Q: What is the target, and where is the site?

A: It is RelE, the toxin of a bacterial addiction module. The site is largely helical, with neighboring strands and loops. All structures and binding effects here come from prediction, not measurement.

Q: The target sequence is: MRIVETPVFSRRVAELLSDDEYRVLQLRLLHSPETGRVIVRTGGARKVRWALPRTGKSRGVRVIYYYAAADGVIYMLAAYAKTEQRDLTSSQKNALRMIIAGFVGLTGLASRLDTVSRANLHA

The starting antibody Fv is: VH: EVQLVQSGAEVKKPGSSVKVSCKASGGTSNIYLFSWVRQAPGQGLEWMGGIVLISGATNYAQKFQGRVTITADESTSTAYMELSSLRSEDTAVYYCARADIFLLQLDSWGQGTLVTVSS VL: NFMLTQPHSVSESPGKTVTISCTRSSGSIDSDDFYWYQQRPGSAPTTVIYRNSLRPSGVPDRFSGSIDSSSNSASLTISGLKTEDEADYYCQSQDDSDLAYVFGGGTKLTVL

Backbone model:
């Protein structure tokens, strides 16, 4: 099972979570990749709400990802604070559908994204 | 900082085709949506279509369906727009612009490519 | 399919406040986000507002964006006008049915 990050996700997660907080999220998804609820009309994107309950102020972070079960890959697509928005817009859902349709059509996409997520894998 | 560098100005005859390139440098653009937007002299911005670079998924404005073809070379981070059956009213500056596929903001624009269609 | 309608031109004095409207012709304005671009002569557009009301880094806080659902319109407000704000301004949104960018016709702002 691999985690592959988009560039926008990598930048945002570094702004929203500490390295330790993000590692906990990664382990949760690697263990339970279907934890997030499927977002309708995206072709299978999932949203997970992430807040660490112990370490002071609870900040609601949302993570958007796609679990490609056949390939054993989790694509980390976006991260945002709940104060930035609550629900995805129709255009955001359409954009996710376009990229996810490409995942279904392209068996080599994970290898192309490896160079982007290299600094974030298994450090 | 990502920079979008477009191919140079072109002069074309009516009925011919033009192909404009847009190369992204300074980062990975594989997940970004690349859009083509044109602006005729003294006119506003008009969206033509877009492509997700890594997957090749495209979407076209209905006005240009059948005349525009947008392609990409993911290995060189380059998008292409080809407009066929050129007419004098296609004389415009053609911009490429990049959007984060989640934020959808056109956050980087190329310098523009002037295409002049004249006899 | 919808159109975004902007006034052709607006003008105001330095130090004053101007508001540029952008009205969506059909469907709810709340369906998707609005974006505002500034374009100076001879240059490519640059973003001044994204997702209705957010400013990119480097855009002064005297630029603000808002949505009015009752009039089905978006607005760009520029307070404390400076001569450097003289430019064309375009609103933009997306079509609900696919990822199509729709631009308004543009507004020429003159700072007198």
């Amino acid at each position: 099972m691999r985690i592959v990050e988009t560039p926008v996700f990598s930048r945002r997660v570094a702004e929203l979570l500490s390295d330790d907080e993000y590692r906990v999220l990664q382990l949760r998804l690697l263990h339970s990749p279907e934890t997030g609820r499927v977002i309708v009309r995206t072709g299978g994107a999932r949203k997970v709400r992430w807040a660490l309950p112990r370490t002071g102020k609870s900040r609601g972070v949302r993570v958007i990802y796609y679990y490609a079960a056949a390939d054993g890959v989790i694509y980390m697509l976006a991260a945002y604070a709940k104060t930035e928005q609550r629900d995805l817009t129709s255009s955001q859902k359409n954009a996710l559908r376009m990229i996810i349709a490409g995942f279904v059509g392209l068996t080599g996409l994970a290898s192309r994204l490896d160079t982007v997520s290299r600094a974030n894998l298994h450090a | 900082e990502v920079q979008l560098v477009q191919s140079g100005a072109e002069v074309k005859k009516p009925g011919s085709s033009v192909k404009v390139s847009c190369k992204a440098s300074g980062g990975t653009s594989n997940i970004y949506l690349f859009s083509w937007v044109r602006q005729a002299p003294g006119q506003g911005l008009e969206w033509m279509g877009g492509i997700v670079l890594i997957s090749g998924a495209t979407n076209y404005a209905q006005k240009f369906q059948g005349r525009v073809t947008i392609t990409a070379d993911e290995s060189t981070s380059t998008a292409y727009m080809e407009l066929s059956s050129l007419r004098s009213e296609d004389t415009a500056v053609y911009y490429c612009a990049r959007a984060d596929i989640f934020l959808l903001q056109l956050d980087s624009w190329g310098q523009g490519t002037l295409v002049t269609v004249s006899s | 399919n919808f159109m975004l309608t902007q006034p052709h031109s607006v003008s105001e004095s330095p130090g004053k406040t101007v508001t540029i409207s952008c009205t969506r012709s059909s469907g709810s304005i709340d369906s998707d986000d609005f974006y505002w671009y500034q374009q100076r002569p001879g240059s490519a557009p640059t973003t001044v507002i994204y997702r209705n009301s957010l400013r990119p880094s480097g855009v002064p806080d005297r630029f603000s964006g808002s949505i009015d659902s009752s009039s089905n319109s978006a607005s760009l407000t520029i307070s404390g006008l400076k001569t450097e704000d003289e430019a064309d301004y375009y609103c933009q949104s997306q079509d609900d049915s696919d990822l199509a960018y729709v631009f308004g016709g543009g507004t020429k702002l003159t700072v007198l």

Numbering runs sequentially along each chain. The first round pairs heavy-chain Y32G with light-chain D98L. What happens?

A: The tyrosine has no steady contact, and the aspartate grazes target N94. The pair is computed to be unfavorable. Neither replacement engages RelE, and heavy-chain I54 loses its backbone hydrogen bond to target R112, so the effect may be indirect.

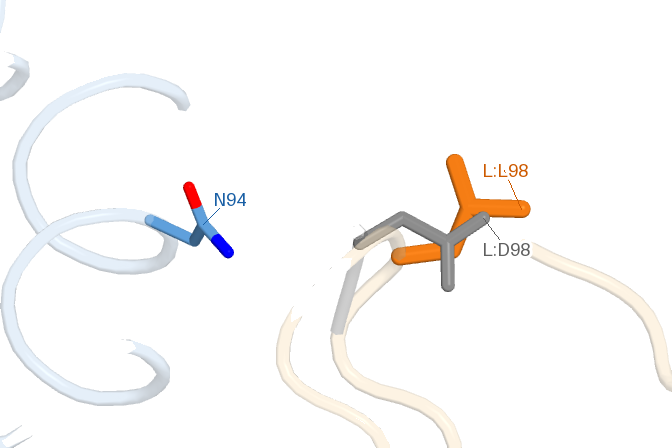
Light-chain D98L near target N94, with the old side chain gray, the new one orange and the target blue. These views use one predicted model apiece and draw its polar contacts as dashes; the text follows the consensus of the predictions, so the two can differ.

Q: What about heavy-chain S55Y with light-chain S31L?

A: The first serine rests on target G102, and the second brushes target S90. This round is computed to be unfavorable. The tyrosine reaches target I99, L106 and L109, and the leucine bonds backbone to backbone with S90. However, heavy-chain F102 loses target Y80 and its hydrogen bond to target Q92, which may outweigh those gains.

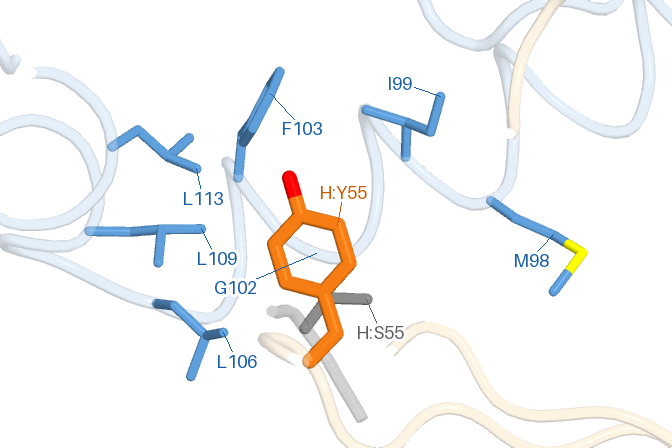
Heavy-chain S55Y with target I99, G102, L106 and L109.

Q: And heavy-chain I54V with light-chain R51S?

A: The isoleucine lies against target L109, R112 and L113, while the arginine hydrogen-bonds to target Q85. Together the swaps are computed to be unfavorable. No reliable pose emerges, so contacts cannot explain why.

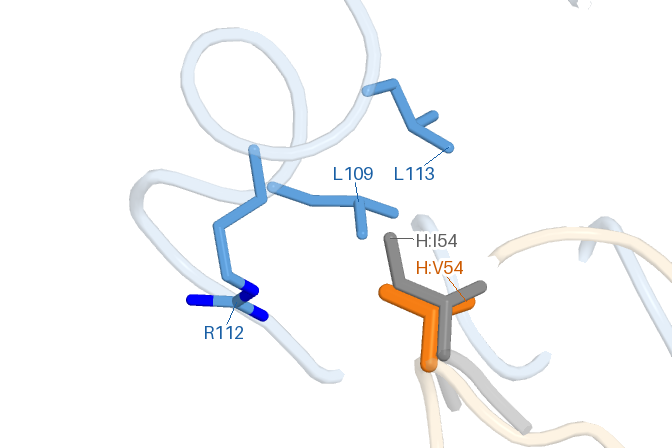
Heavy-chain I54V with target L109, R112 and L113.

Q: How does light-chain Q94N fare?

A: The glutamine touches target S91. Shortening it is computed to be neutral. Asparagine keeps that contact, suggesting the extra length is dispensable.

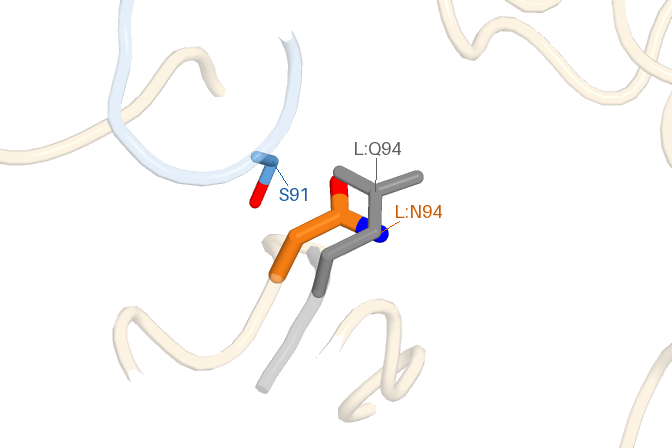
Light-chain Q94N beside target S91.

Q: What does heavy-chain S55Y do alone?

A: Replacing this serine, which sits on target G102, is computed to be unfavorable, so the starting design remains the current lead. The pose is too uncertain to interpret, though a bulky ring may be hard to accommodate here.

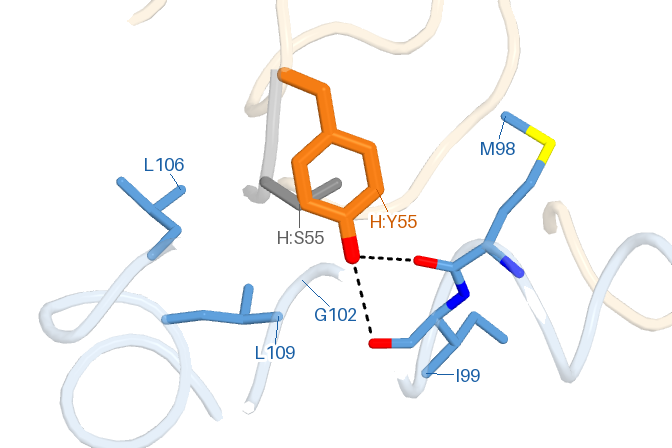
Heavy-chain S55Y with target M98, I99 and G102.

Q: What about heavy-chain D100E?

A: This CDR-H3 aspartate leans on target V8. The swap is computed to be favorable and enters the current lead. Glutamate forms a salt bridge with target R11, probably because its extra methylene brings the charge within reach. Heavy-chain I54 loses its bond to target R112, so that bond appears expendable.

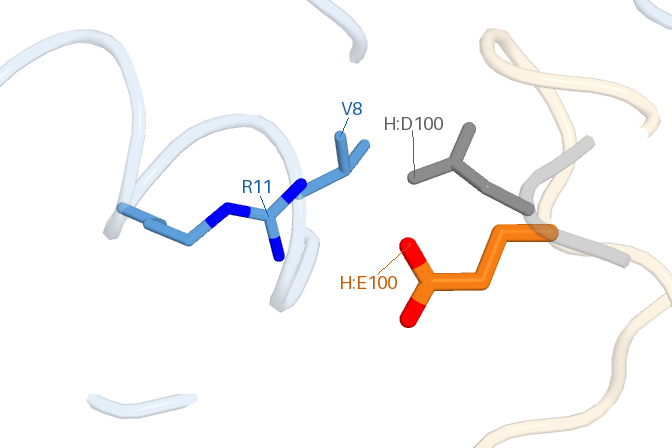
Heavy-chain D100E with target V8 and R11.

Q: And heavy-chain I31F?

A: In the current lead, this CDR-H1 isoleucine only skims target I99. Phenylalanine is computed to be favorable and is carried forward. It meets target T6, P7, Y75, I99 and F103, while heavy-chain I54 also settles against the last two. The larger side chain likely covers this mostly nonpolar patch more fully.

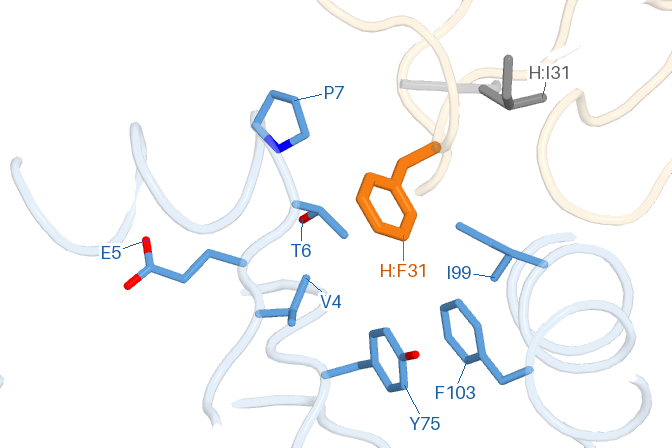
Heavy-chain I31F with target T6, P7, Y75, I99 and F103.

Q: What does light-chain A100S do?

A: This CDR-L3 alanine has no lasting contact with RelE. The swap is computed to be neutral and is not kept. Serine finds no partner either, presumably being too distant.

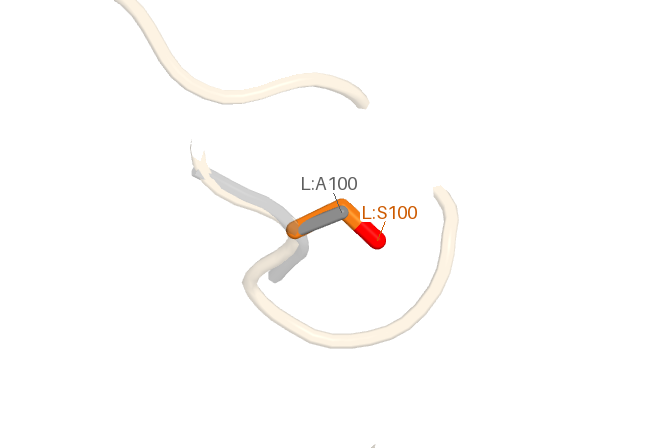
Light-chain A100S, with the old binder overlaid on the new pose and no target residue near enough to draw.

Q: How about heavy-chain T28G and F102L together?

A: The threonine now makes no stable contact. The phenylalanine, in CDR-H3, nestles among target V8, A78, Y80, L88 and Q92, with a backbone hydrogen bond to Q92. The combination is computed to be unfavorable. Glycine stays unengaged, while leucine keeps A78 and Q92 and adds target L96, but gives up V8, Y80 and L88. That loss is a plausible cause, though this round cannot separate the swaps.

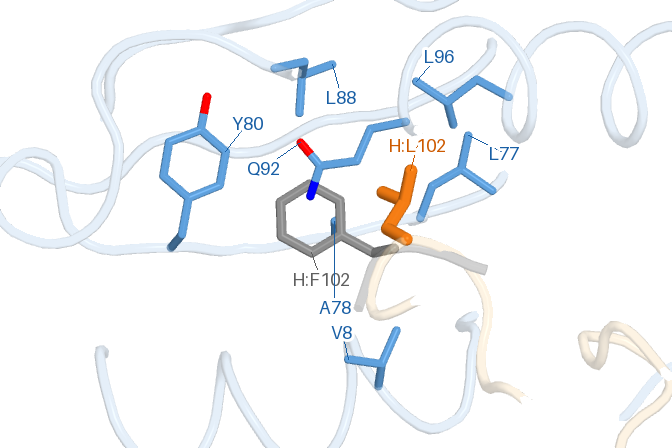
Heavy-chain F102L with target V8, A78, Y80, L88, Q92 and L96.

Q: What happens with heavy-chain F31Y?

A: The phenylalanine covers target T6, P7, Y75, I99 and F103. Adding a hydroxyl is computed to be neutral, and the current lead stands. Tyrosine retains all but Y75, so the shared ring probably does the work.

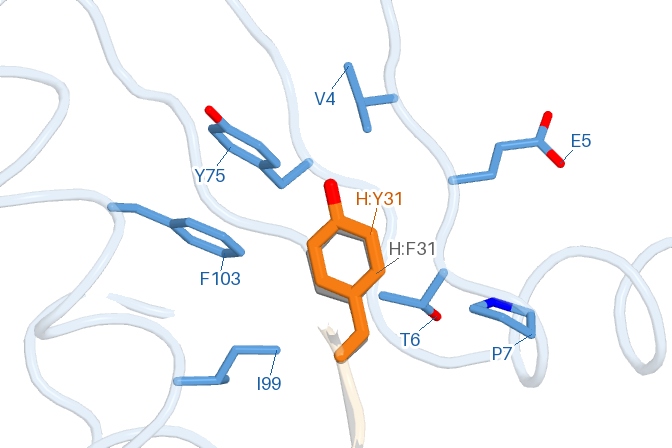
Heavy-chain F31Y with target T6, P7, Y75, I99 and F103.

Q: And heavy-chain F102L by itself?

A: The ring again starts among target V8, A78, Y80, L88 and Q92. Alone, the swap is computed to be unfavorable. Leucine preserves the backbone hydrogen bond and reaches target L96, but loses V8, Y80 and L88. Hydrophobicity seems insufficient here without the ring's breadth.

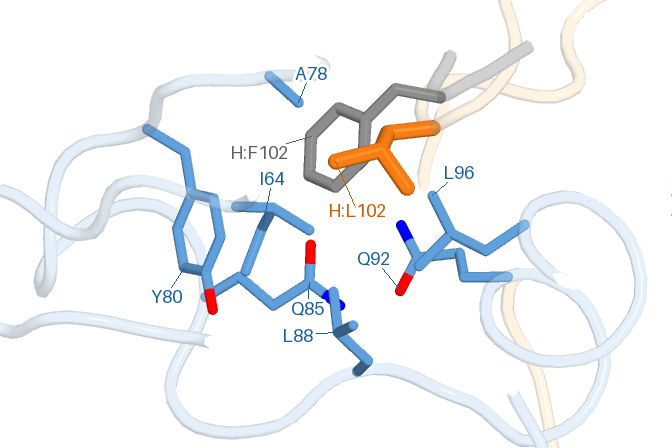
Heavy-chain F102L with target A78, Y80, L88, Q92 and L96.

Q: What about heavy-chain F31L with light-chain Q94G?

A: The phenylalanine occupies the patch around target Y75 and F103, and the glutamine touches target S91. This round is computed to be neutral, and neither swap is kept. Leucine holds only target T6 and I99, and glycine scarcely reaches S91. New interactions may compensate: heavy-chain I54 and E74 form a backbone hydrogen bond and a salt bridge, respectively, with target R112, and light-chain S31 bonds to the backbone of target S90.

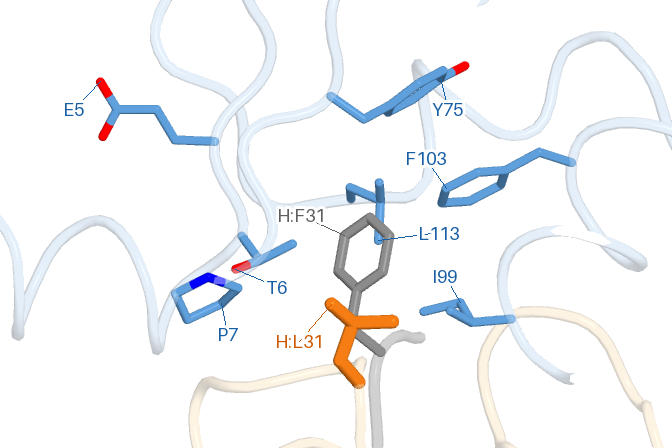
Heavy-chain F31L with target T6, P7, Y75, I99 and F103.

Q: How do heavy-chain A57S and L104I fare?

A: The alanine rests on target M98, and the leucine on target S91 and Q92. The pair is computed to be neutral, leaving the current lead unchanged. Serine lets go of M98 and isoleucine keeps only S91. Heavy-chain I54 gains target G102 and heavy-chain F102 gains target L96, perhaps balancing the losses.

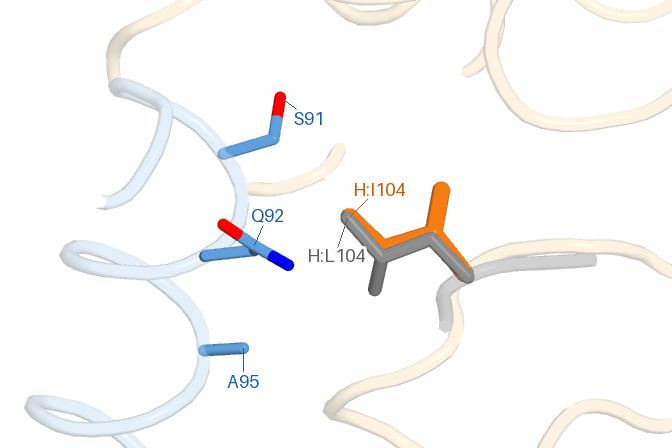
Heavy-chain L104I with target S91, Q92 and A95.

Q: What does heavy-chain F102N do?

A: It removes the ring lying against target V8, A78, Y80, L88 and Q92. This is computed to be strongly unfavorable. Asparagine retains just V8 and the backbone bond to Q92. A small polar amide probably leaves this hydrophobic pocket unfilled, consistent with the milder penalty for leucine.

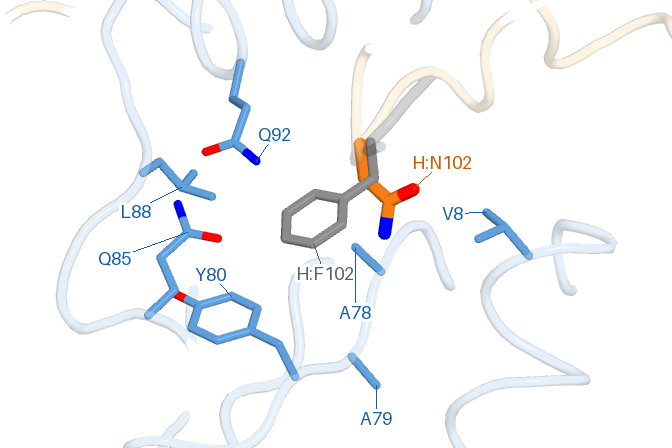
Heavy-chain F102N with target V8, A78, Y80, L88 and Q92.

Q: And heavy-chain V52A with I101P?

A: The CDR-H2 valine touches target M98 and I99, and the CDR-H3 isoleucine also meets I99. Together the swaps are computed to be favorable, and both join the current lead. Alanine keeps M98, proline contacts target A95 and I99, and heavy-chain L33 newly reaches all three. Smaller side chains may let the target helix sit closer, and proline may stiffen its loop, but neither swap can be credited alone.

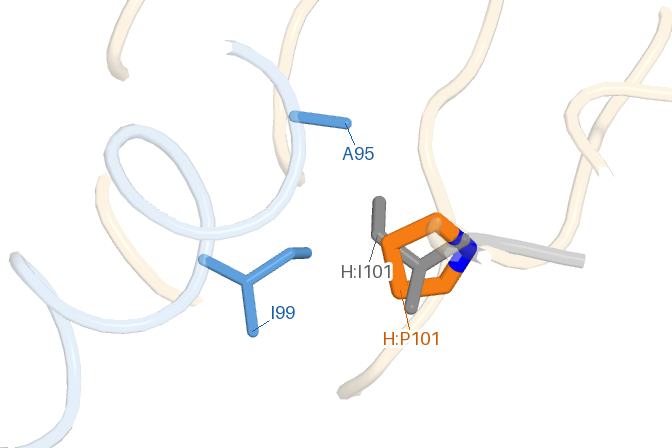
Heavy-chain I101P with target A95 and I99.

Q: Which design is best overall?

A: The one carrying heavy-chain I31F, V52A, D100E and I101P. It is computed to be far more favorable than the start, with a confidently predicted interface.

Its sequence is: VH: EVQLVQSGAEVKKPGSSVKVSCKASGGTSNFYLFSWVRQAPGQGLEWMGGIALISGATNYAQKFQGRVTITADESTSTAYMELSSLRSEDTAVYYCARAEPFLLQLDSWGQGTLVTVSS VL: NFMLTQPHSVSESPGKTVTISCTRSSGSIDSDDFYWYQQRPGSAPTTVIYRNSLRPSGVPDRFSGSIDSSSNSASLTISGLKTEDEADYYCQSQDDSDLAYVFGGGTKLTVL

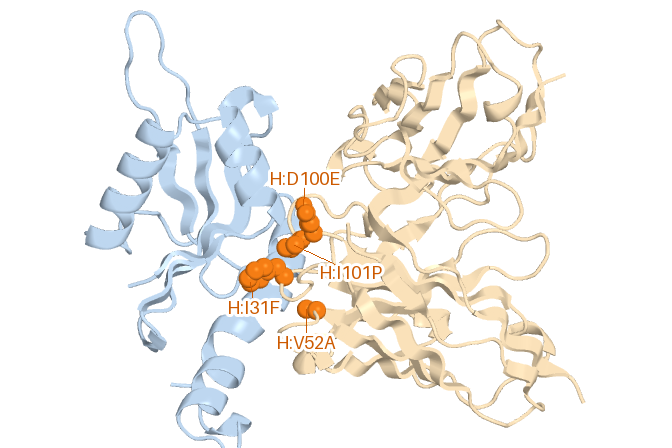
The final complex, with the target pale blue, the binder pale orange and the changed side chains as orange spheres.

Q: So what does this target want from a binder?

A: The predictions favor phenylalanine at heavy-chain 102, against target A78, Y80 and L88, and glutamate at heavy-chain 100, long enough to reach target R11. Heavy-chain 31 suits phenylalanine or tyrosine, though leucine is tolerated alongside light-chain Q94G. Against target A95, M98 and I99, they favor the compact pairing of heavy-chain A52 and P101, supported by heavy-chain L33. Light-chain 94 and 100 offer no predicted gain from the swaps tried.

They disfavor leucine and especially asparagine at heavy-chain 102, and tyrosine at heavy-chain 55. They also argue against heavy-chain Y32G with light-chain D98L, and heavy-chain I54V with light-chain R51S, though only as pairs.